The binder covers a patch of serine acetyltransferase where short strands meet the loops that connect them. Leucine, valine and proline side chains offer greasy footholds, glycines leave the backbone exposed, and polar and charged residues are scattered among them.

The target's sequence is: MTFQVDIHPAAKIGRGIMLDHATGIVVGETAVIENDVSILQSVTLGGTGKSGGDRHPKIREGVMIGAGAKILGNIEVGRGAKIGAGSVVLQPVPPHTTAAGVPARIVGKPDSDKPSMDMDQHFKRY

The binder is a nanobody, and it starts as: QVQLQESGGGSVQAGGSLTLSCAASGYTYDNHVNGWFRQAPGKENEGVAAIASRSGSTTYADSVKGRFTISRDNAKDTVYLRMNSLKPEDTAIYYCASIPLDVPFYESDVYWGQGTQVTVSS

Residues are numbered sequentially along each chain, not by an antibody scheme. Every structure and every change in binding here is computed, and none has been measured. Each mutant is compared with its parent, the best design so far.

In the starting model, the binder's CDR3 loop lies against target K70, L72 and L90. CDR1 meets target V88, CDR2 sits by target V102, P103 and R105, and the framework rests on target T48.

## V to E at position 103

The variant with V to E at position 103 is predicted to be a stronger binder than the starting design. The valine, in CDR3, has no stable contact with the target, and the glutamate only brushes target S42 and G68.

More happens nearby. Binder F105 leaves target G24 and settles against T44, K70 and L72, while binder V110 loses its contact with L72. The gain may come from this reseating of the aromatic ring more than from anything the glutamate touches. This mutant becomes the parent.

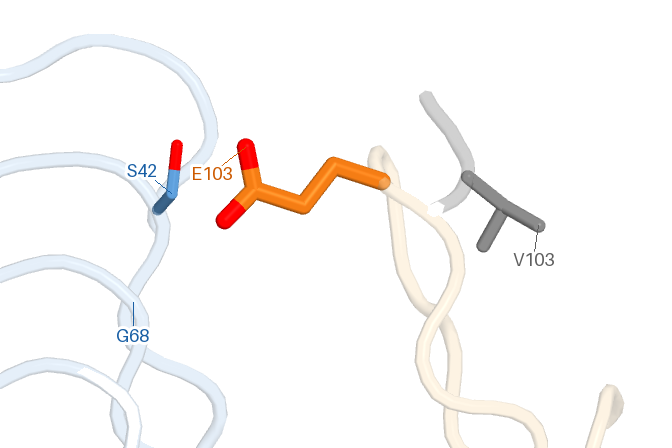
V to E at position 103, with the old side chain in gray, the new one in orange, and target S42 and G68 in blue. Each close-up shows one of several predicted models, with close polar atoms joined by dashes; the text goes by what most predictions agree on, which may be fewer bonds.

## Y to S at position 106

Carrying Y to S at position 106, the binder is expected to bind much like the parent. This CDR3 tyrosine grazes target Q4 and V26, and the serine makes no lasting contact. Removing a whole ring at little cost suggests that those glancing contacts contribute little. The parent stays.

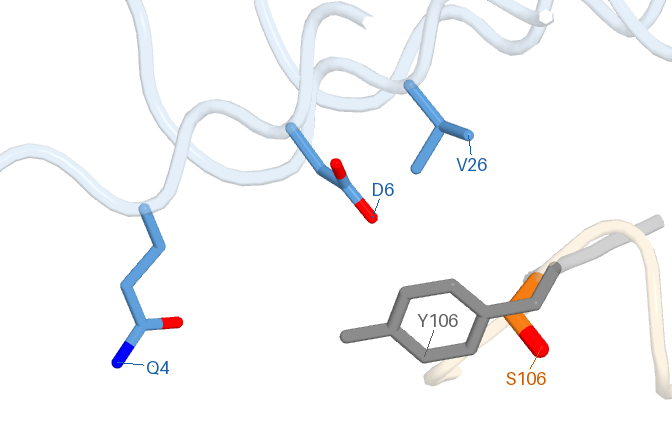
Y to S at position 106, beside target Q4, D6 and V26.

## S to N at position 57

Against the target, the mutant with S to N at position 57 performs worse than the parent in the prediction. Both versions of this CDR2 residue lightly touch target V102, P103 and R105. Elsewhere, binder Y95 gains a contact with target K50, and binder E103 forms a salt bridge with target K70. Those look helpful, so the contacts do not explain the loss. The mutation is dropped.

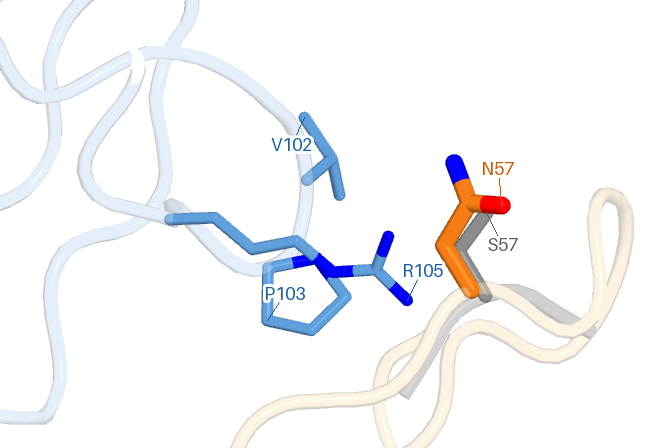
S to N at position 57, beside target V102, P103 and R105.

## Y to F at position 106

After Y to F at position 106, the binder's predicted affinity is about level with the parent's. Phenylalanine keeps the ring but lacks the hydroxyl. The light contacts with target Q4 and V26 fade, and binder F105 comes away from target L72. With serine and phenylalanine both tolerated, this position seems undemanding, and the tyrosine stays.

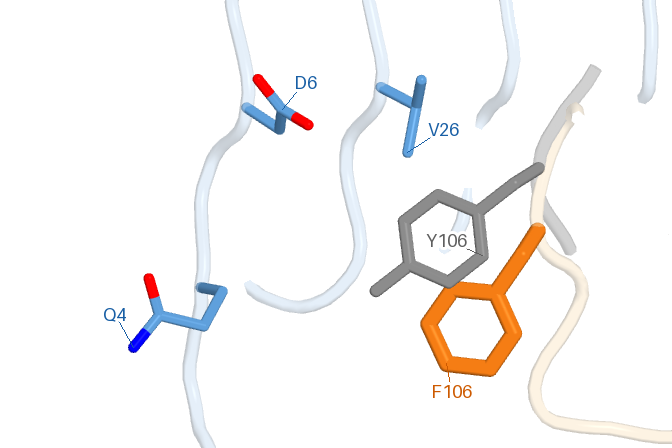
Y to F at position 106, with target Q4, D6 and V26.

## E to L at position 103

The variant with E to L at position 103 is about the same as the parent in computed binding. Leucine gives up the glutamate's faint contacts with target S42 and G68 and finds no steady replacement. A negative charge therefore appears unnecessary here, since a neutral, greasy side chain does about as well. The parent keeps its glutamate.

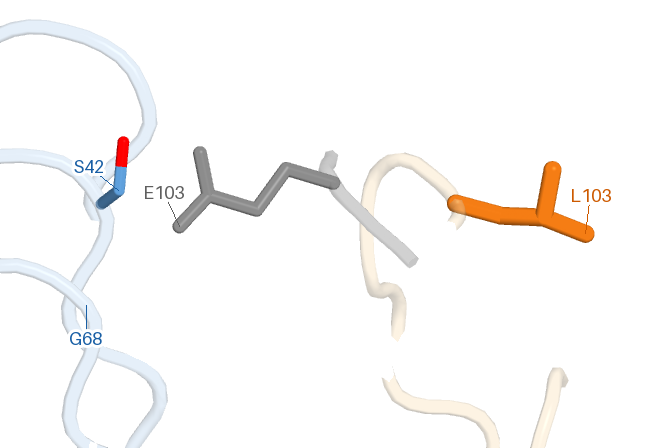
E to L at position 103, near target S42 and G68.

## F to S at position 105

Carrying F to S at position 105, the binder is predicted to bind far worse than the parent. The CDR3 phenylalanine lies against target T44, K70 and L72, whereas serine only skims V26 and T44. Binder E107 also loses its hydrogen bond to the backbone of target G47. Binder W112 gains one to the backbone of target T48, and binder E44 is no longer near the like-charged target D54, but these changes do not make up the difference.

A threonine methyl, a lysine's hydrocarbon stem and a leucine together make a good bed for an aromatic ring. Serine is probably too small and polar to cover it. F105 stays.

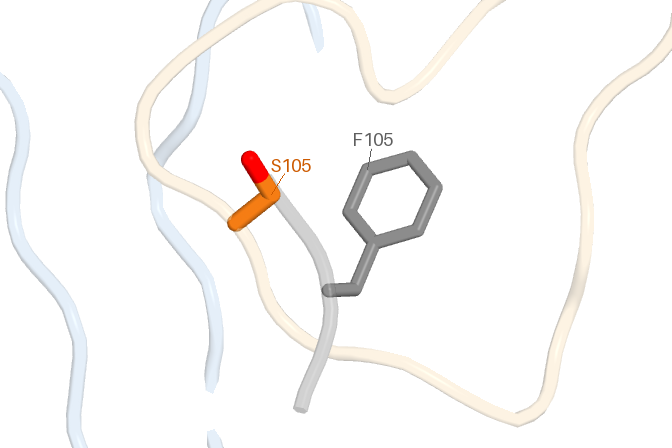
F to S at position 105, with the old binder laid onto the new pose and no target residue close enough to draw.

## E to Q at position 103

The mutant with E to Q at position 103 performs worse than the parent in the model. Glutamine has nearly the shape of glutamate without the charge, and it loses the light contacts with target S42 and G68. It is tempting to blame the missing charge, but leucine lacks both the charge and those contacts and holds level. The contacts leave this result unexplained, and the glutamate remains.

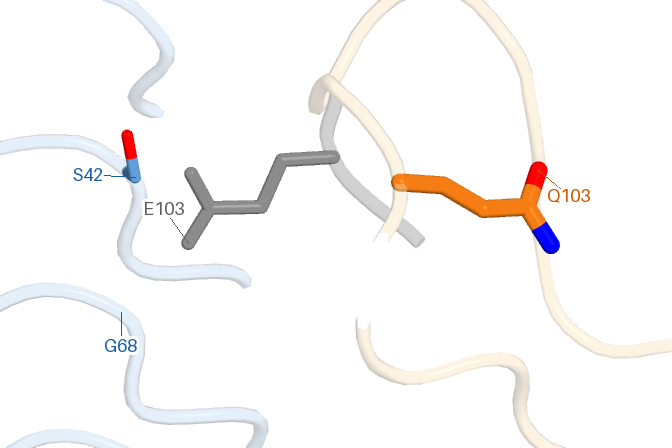
E to Q at position 103, near target S42 and G68.

## V to T at position 33

After V to T at position 33, the binder shows a large predicted loss in affinity relative to the parent. This CDR1 valine rests on target V88 in the starting model, and in the parent it lightly touches L90 and V102. The mutant cannot be placed reliably on the target, so its contacts are unknown.

Threonine is close to valine in shape, with a hydroxyl in place of one methyl. A plausible reading is that this greasy patch offers the hydroxyl nothing to replace the water it must shed. The parent is unchanged.

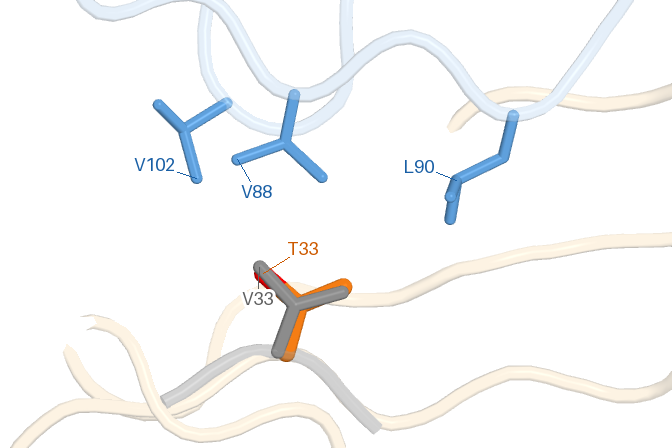
V to T at position 33, with target V88, L90 and V102.

## V to A at position 33

The variant with V to A at position 33 is predicted to be a far weaker binder than the parent. Again there is no trustworthy pose to compare with the valine's place beside target L90 and V102. Alanine is nonpolar but smaller, so the two mutants together suggest that this site needs both bulk and greasiness. Even a residue with light contacts can matter a great deal, and V33 stays.

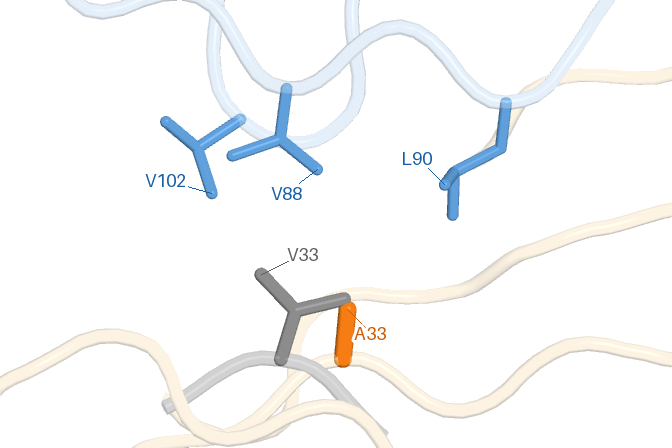
V to A at position 33, with target V88, L90 and V102.

## D to T at position 102

Carrying D to T at position 102, the binder is expected to bind better than the parent. The CDR3 aspartate only grazes target K70, despite their opposite charges. With threonine in its place, the position makes a backbone hydrogen bond to K70.

Threonine branches close to the main chain and favors extended conformations, so it may hold the loop in a shape that suits this bond. The mutant becomes the parent, now carrying T102 and E103.

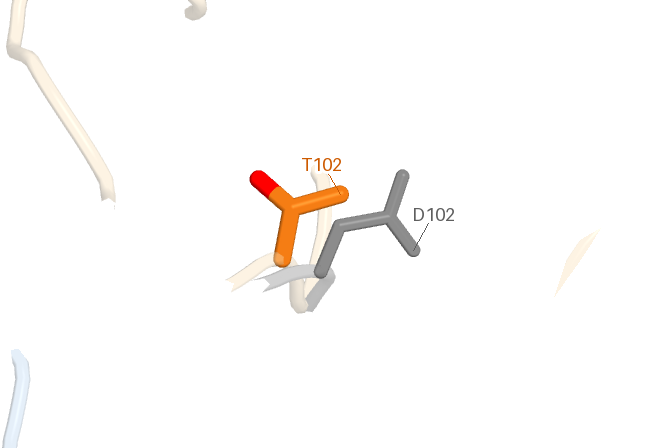
D to T at position 102, with no target residue close enough to draw.

## S to Q at position 57

Against the target, the mutant with S to Q at position 57 is predicted to perform on par with the parent. Glutamine still brushes target V102 and P103 but no longer R105, and binder T58 loses its backbone hydrogen bond to R105. That bond seems dispensable in this setting. The mutation is not carried forward.

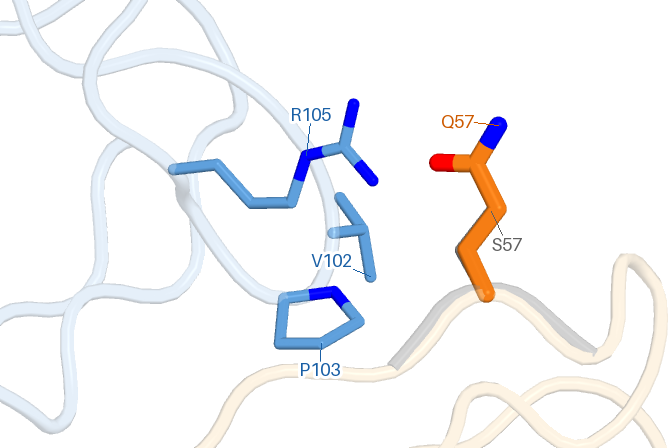
S to Q at position 57, beside target V102, P103 and R105.

## S to N at position 57, alongside T102

After S to N at position 57, computed affinity roughly matches that of the current parent. Asparagine keeps the serine's light contacts with target V102, P103 and R105. The same mutation was unfavorable before T102 arrived, so a result on one parent need not transfer to the next, though the contacts do not show why. The serine stays.

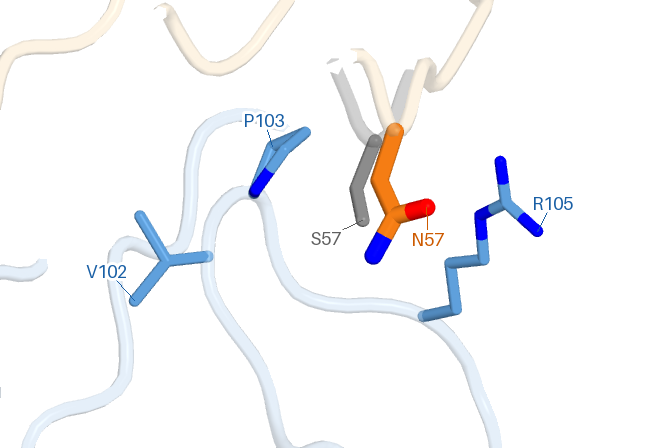
S to N at position 57, with target V102, P103 and R105.

## T to E at position 58

The variant with T to E at position 58 is little different from the parent in predicted binding. This CDR2 threonine holds target R105 through both a backbone and a side-chain hydrogen bond, and glutamate keeps only the backbone one. An acid beside an arginine might seem an easy salt bridge, but none appears in the model. The parent stands.

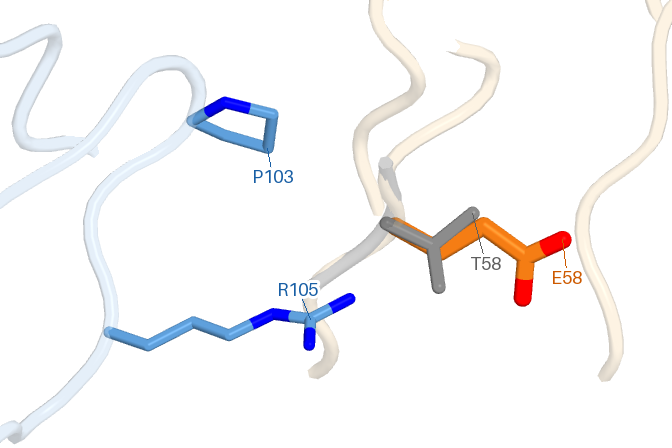
T to E at position 58, beside target P103 and R105.

## V to I at position 110

Carrying V to I at position 110, the binder is predicted to bind better than the parent. The valine, late in CDR3, has no stable target contact in the parent. Isoleucine, one carbon larger, just reaches target G47 and L72. Binder N45 also comes to rest on target G49, and binder E107 on target G47.

The extra bulk may fill a small gap and help the binder settle against this glycine-rich loop. The mutant becomes the parent, adding I110 to T102 and E103.

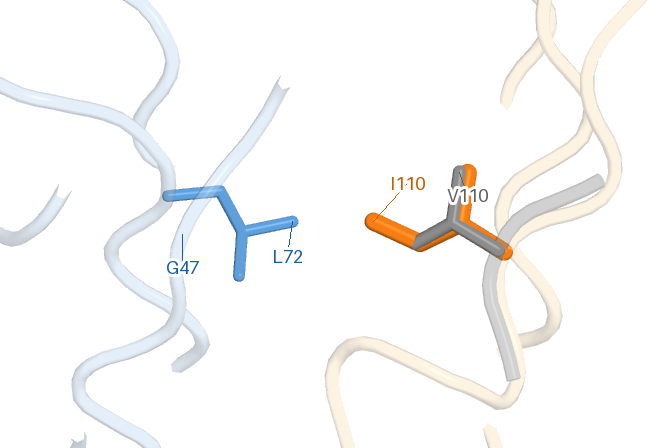
V to I at position 110, with target G47 and L72.

## S to G at position 57

The mutant with S to G at position 57 performs about as well as the parent in the model. Glycine stays in light contact with target P103 and R105 and loses V102. Deleting the side chain changes so little that the serine probably supplies little binding itself. The parent is kept.

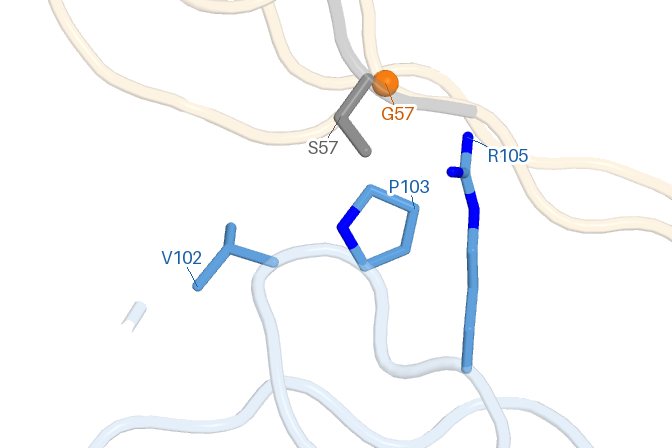
S to G at position 57, beside target V102, P103 and R105.

## P to T at position 100

After P to T at position 100, the binder shows a large computed loss in affinity relative to the parent. The CDR3 proline only skims target K70, and threonine has no steady contact, but the effects spread. Binder N45 loses both its hydrogen bond and its packing with target T48, and binder L101 leaves target V102. New contacts from binder A52, Y95 and W112, to target V102, K50 and G49 respectively, do not compensate.

Proline restricts the backbone, so its likely role is to brace CDR3 and position other residues. The mutation is dropped.

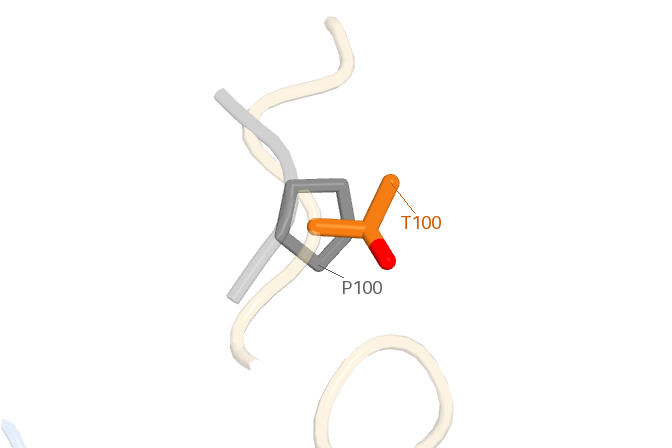
P to T at position 100, with no target residue close enough to draw.

## The resulting design

The best design overall is: QVQLQESGGGSVQAGGSLTLSCAASGYTYDNHVNGWFRQAPGKENEGVAAIASRSGSTTYADSVKGRFTISRDNAKDTVYLRMNSLKPEDTAIYYCASIPLTEPFYESDIYWGQGTQVTVSS

It combines D to T at position 102, V to E at position 103 and V to I at position 110, all in CDR3. It is predicted to bind far better than the start, and its interface is modelled with confidence.

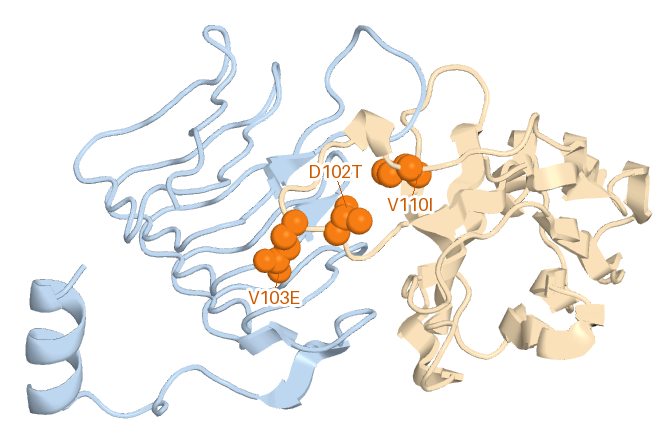
The whole final complex, with the target in pale blue, the binder in pale orange and the side chains that differ from the start as orange spheres.

## What this target wants

The predictions favor nonpolar side chains on the target's greasy patches. Binder F105 supplies a large ring over target T44, K70 and L72, and binder V33 supplies a branched hydrocarbon against target V88. In the final model, binder I99 also covers target L72 and L90, L101 meets target V102, and A50 and T59 meet target P103. Binder F37, N45 and W112 gather around target T48, while binder E107 hydrogen bonds to target G47 and H56. These further positions were not mutated, so their importance is untested.

The predictions also favor residues that appear to shape and seat CDR3: proline at 100, threonine at 102 with its backbone bond to target K70, and isoleucine at 110. At binder position 103, glutamate is favored over valine and glutamine, with leucine about as good. Binder positions 57, 58 and 106 accept most of the changes tried but gain from none.

The changes to avoid, by these predictions, are trading the ring at 105 for a small polar group, making position 33 smaller or more polar, and giving up the proline at 100.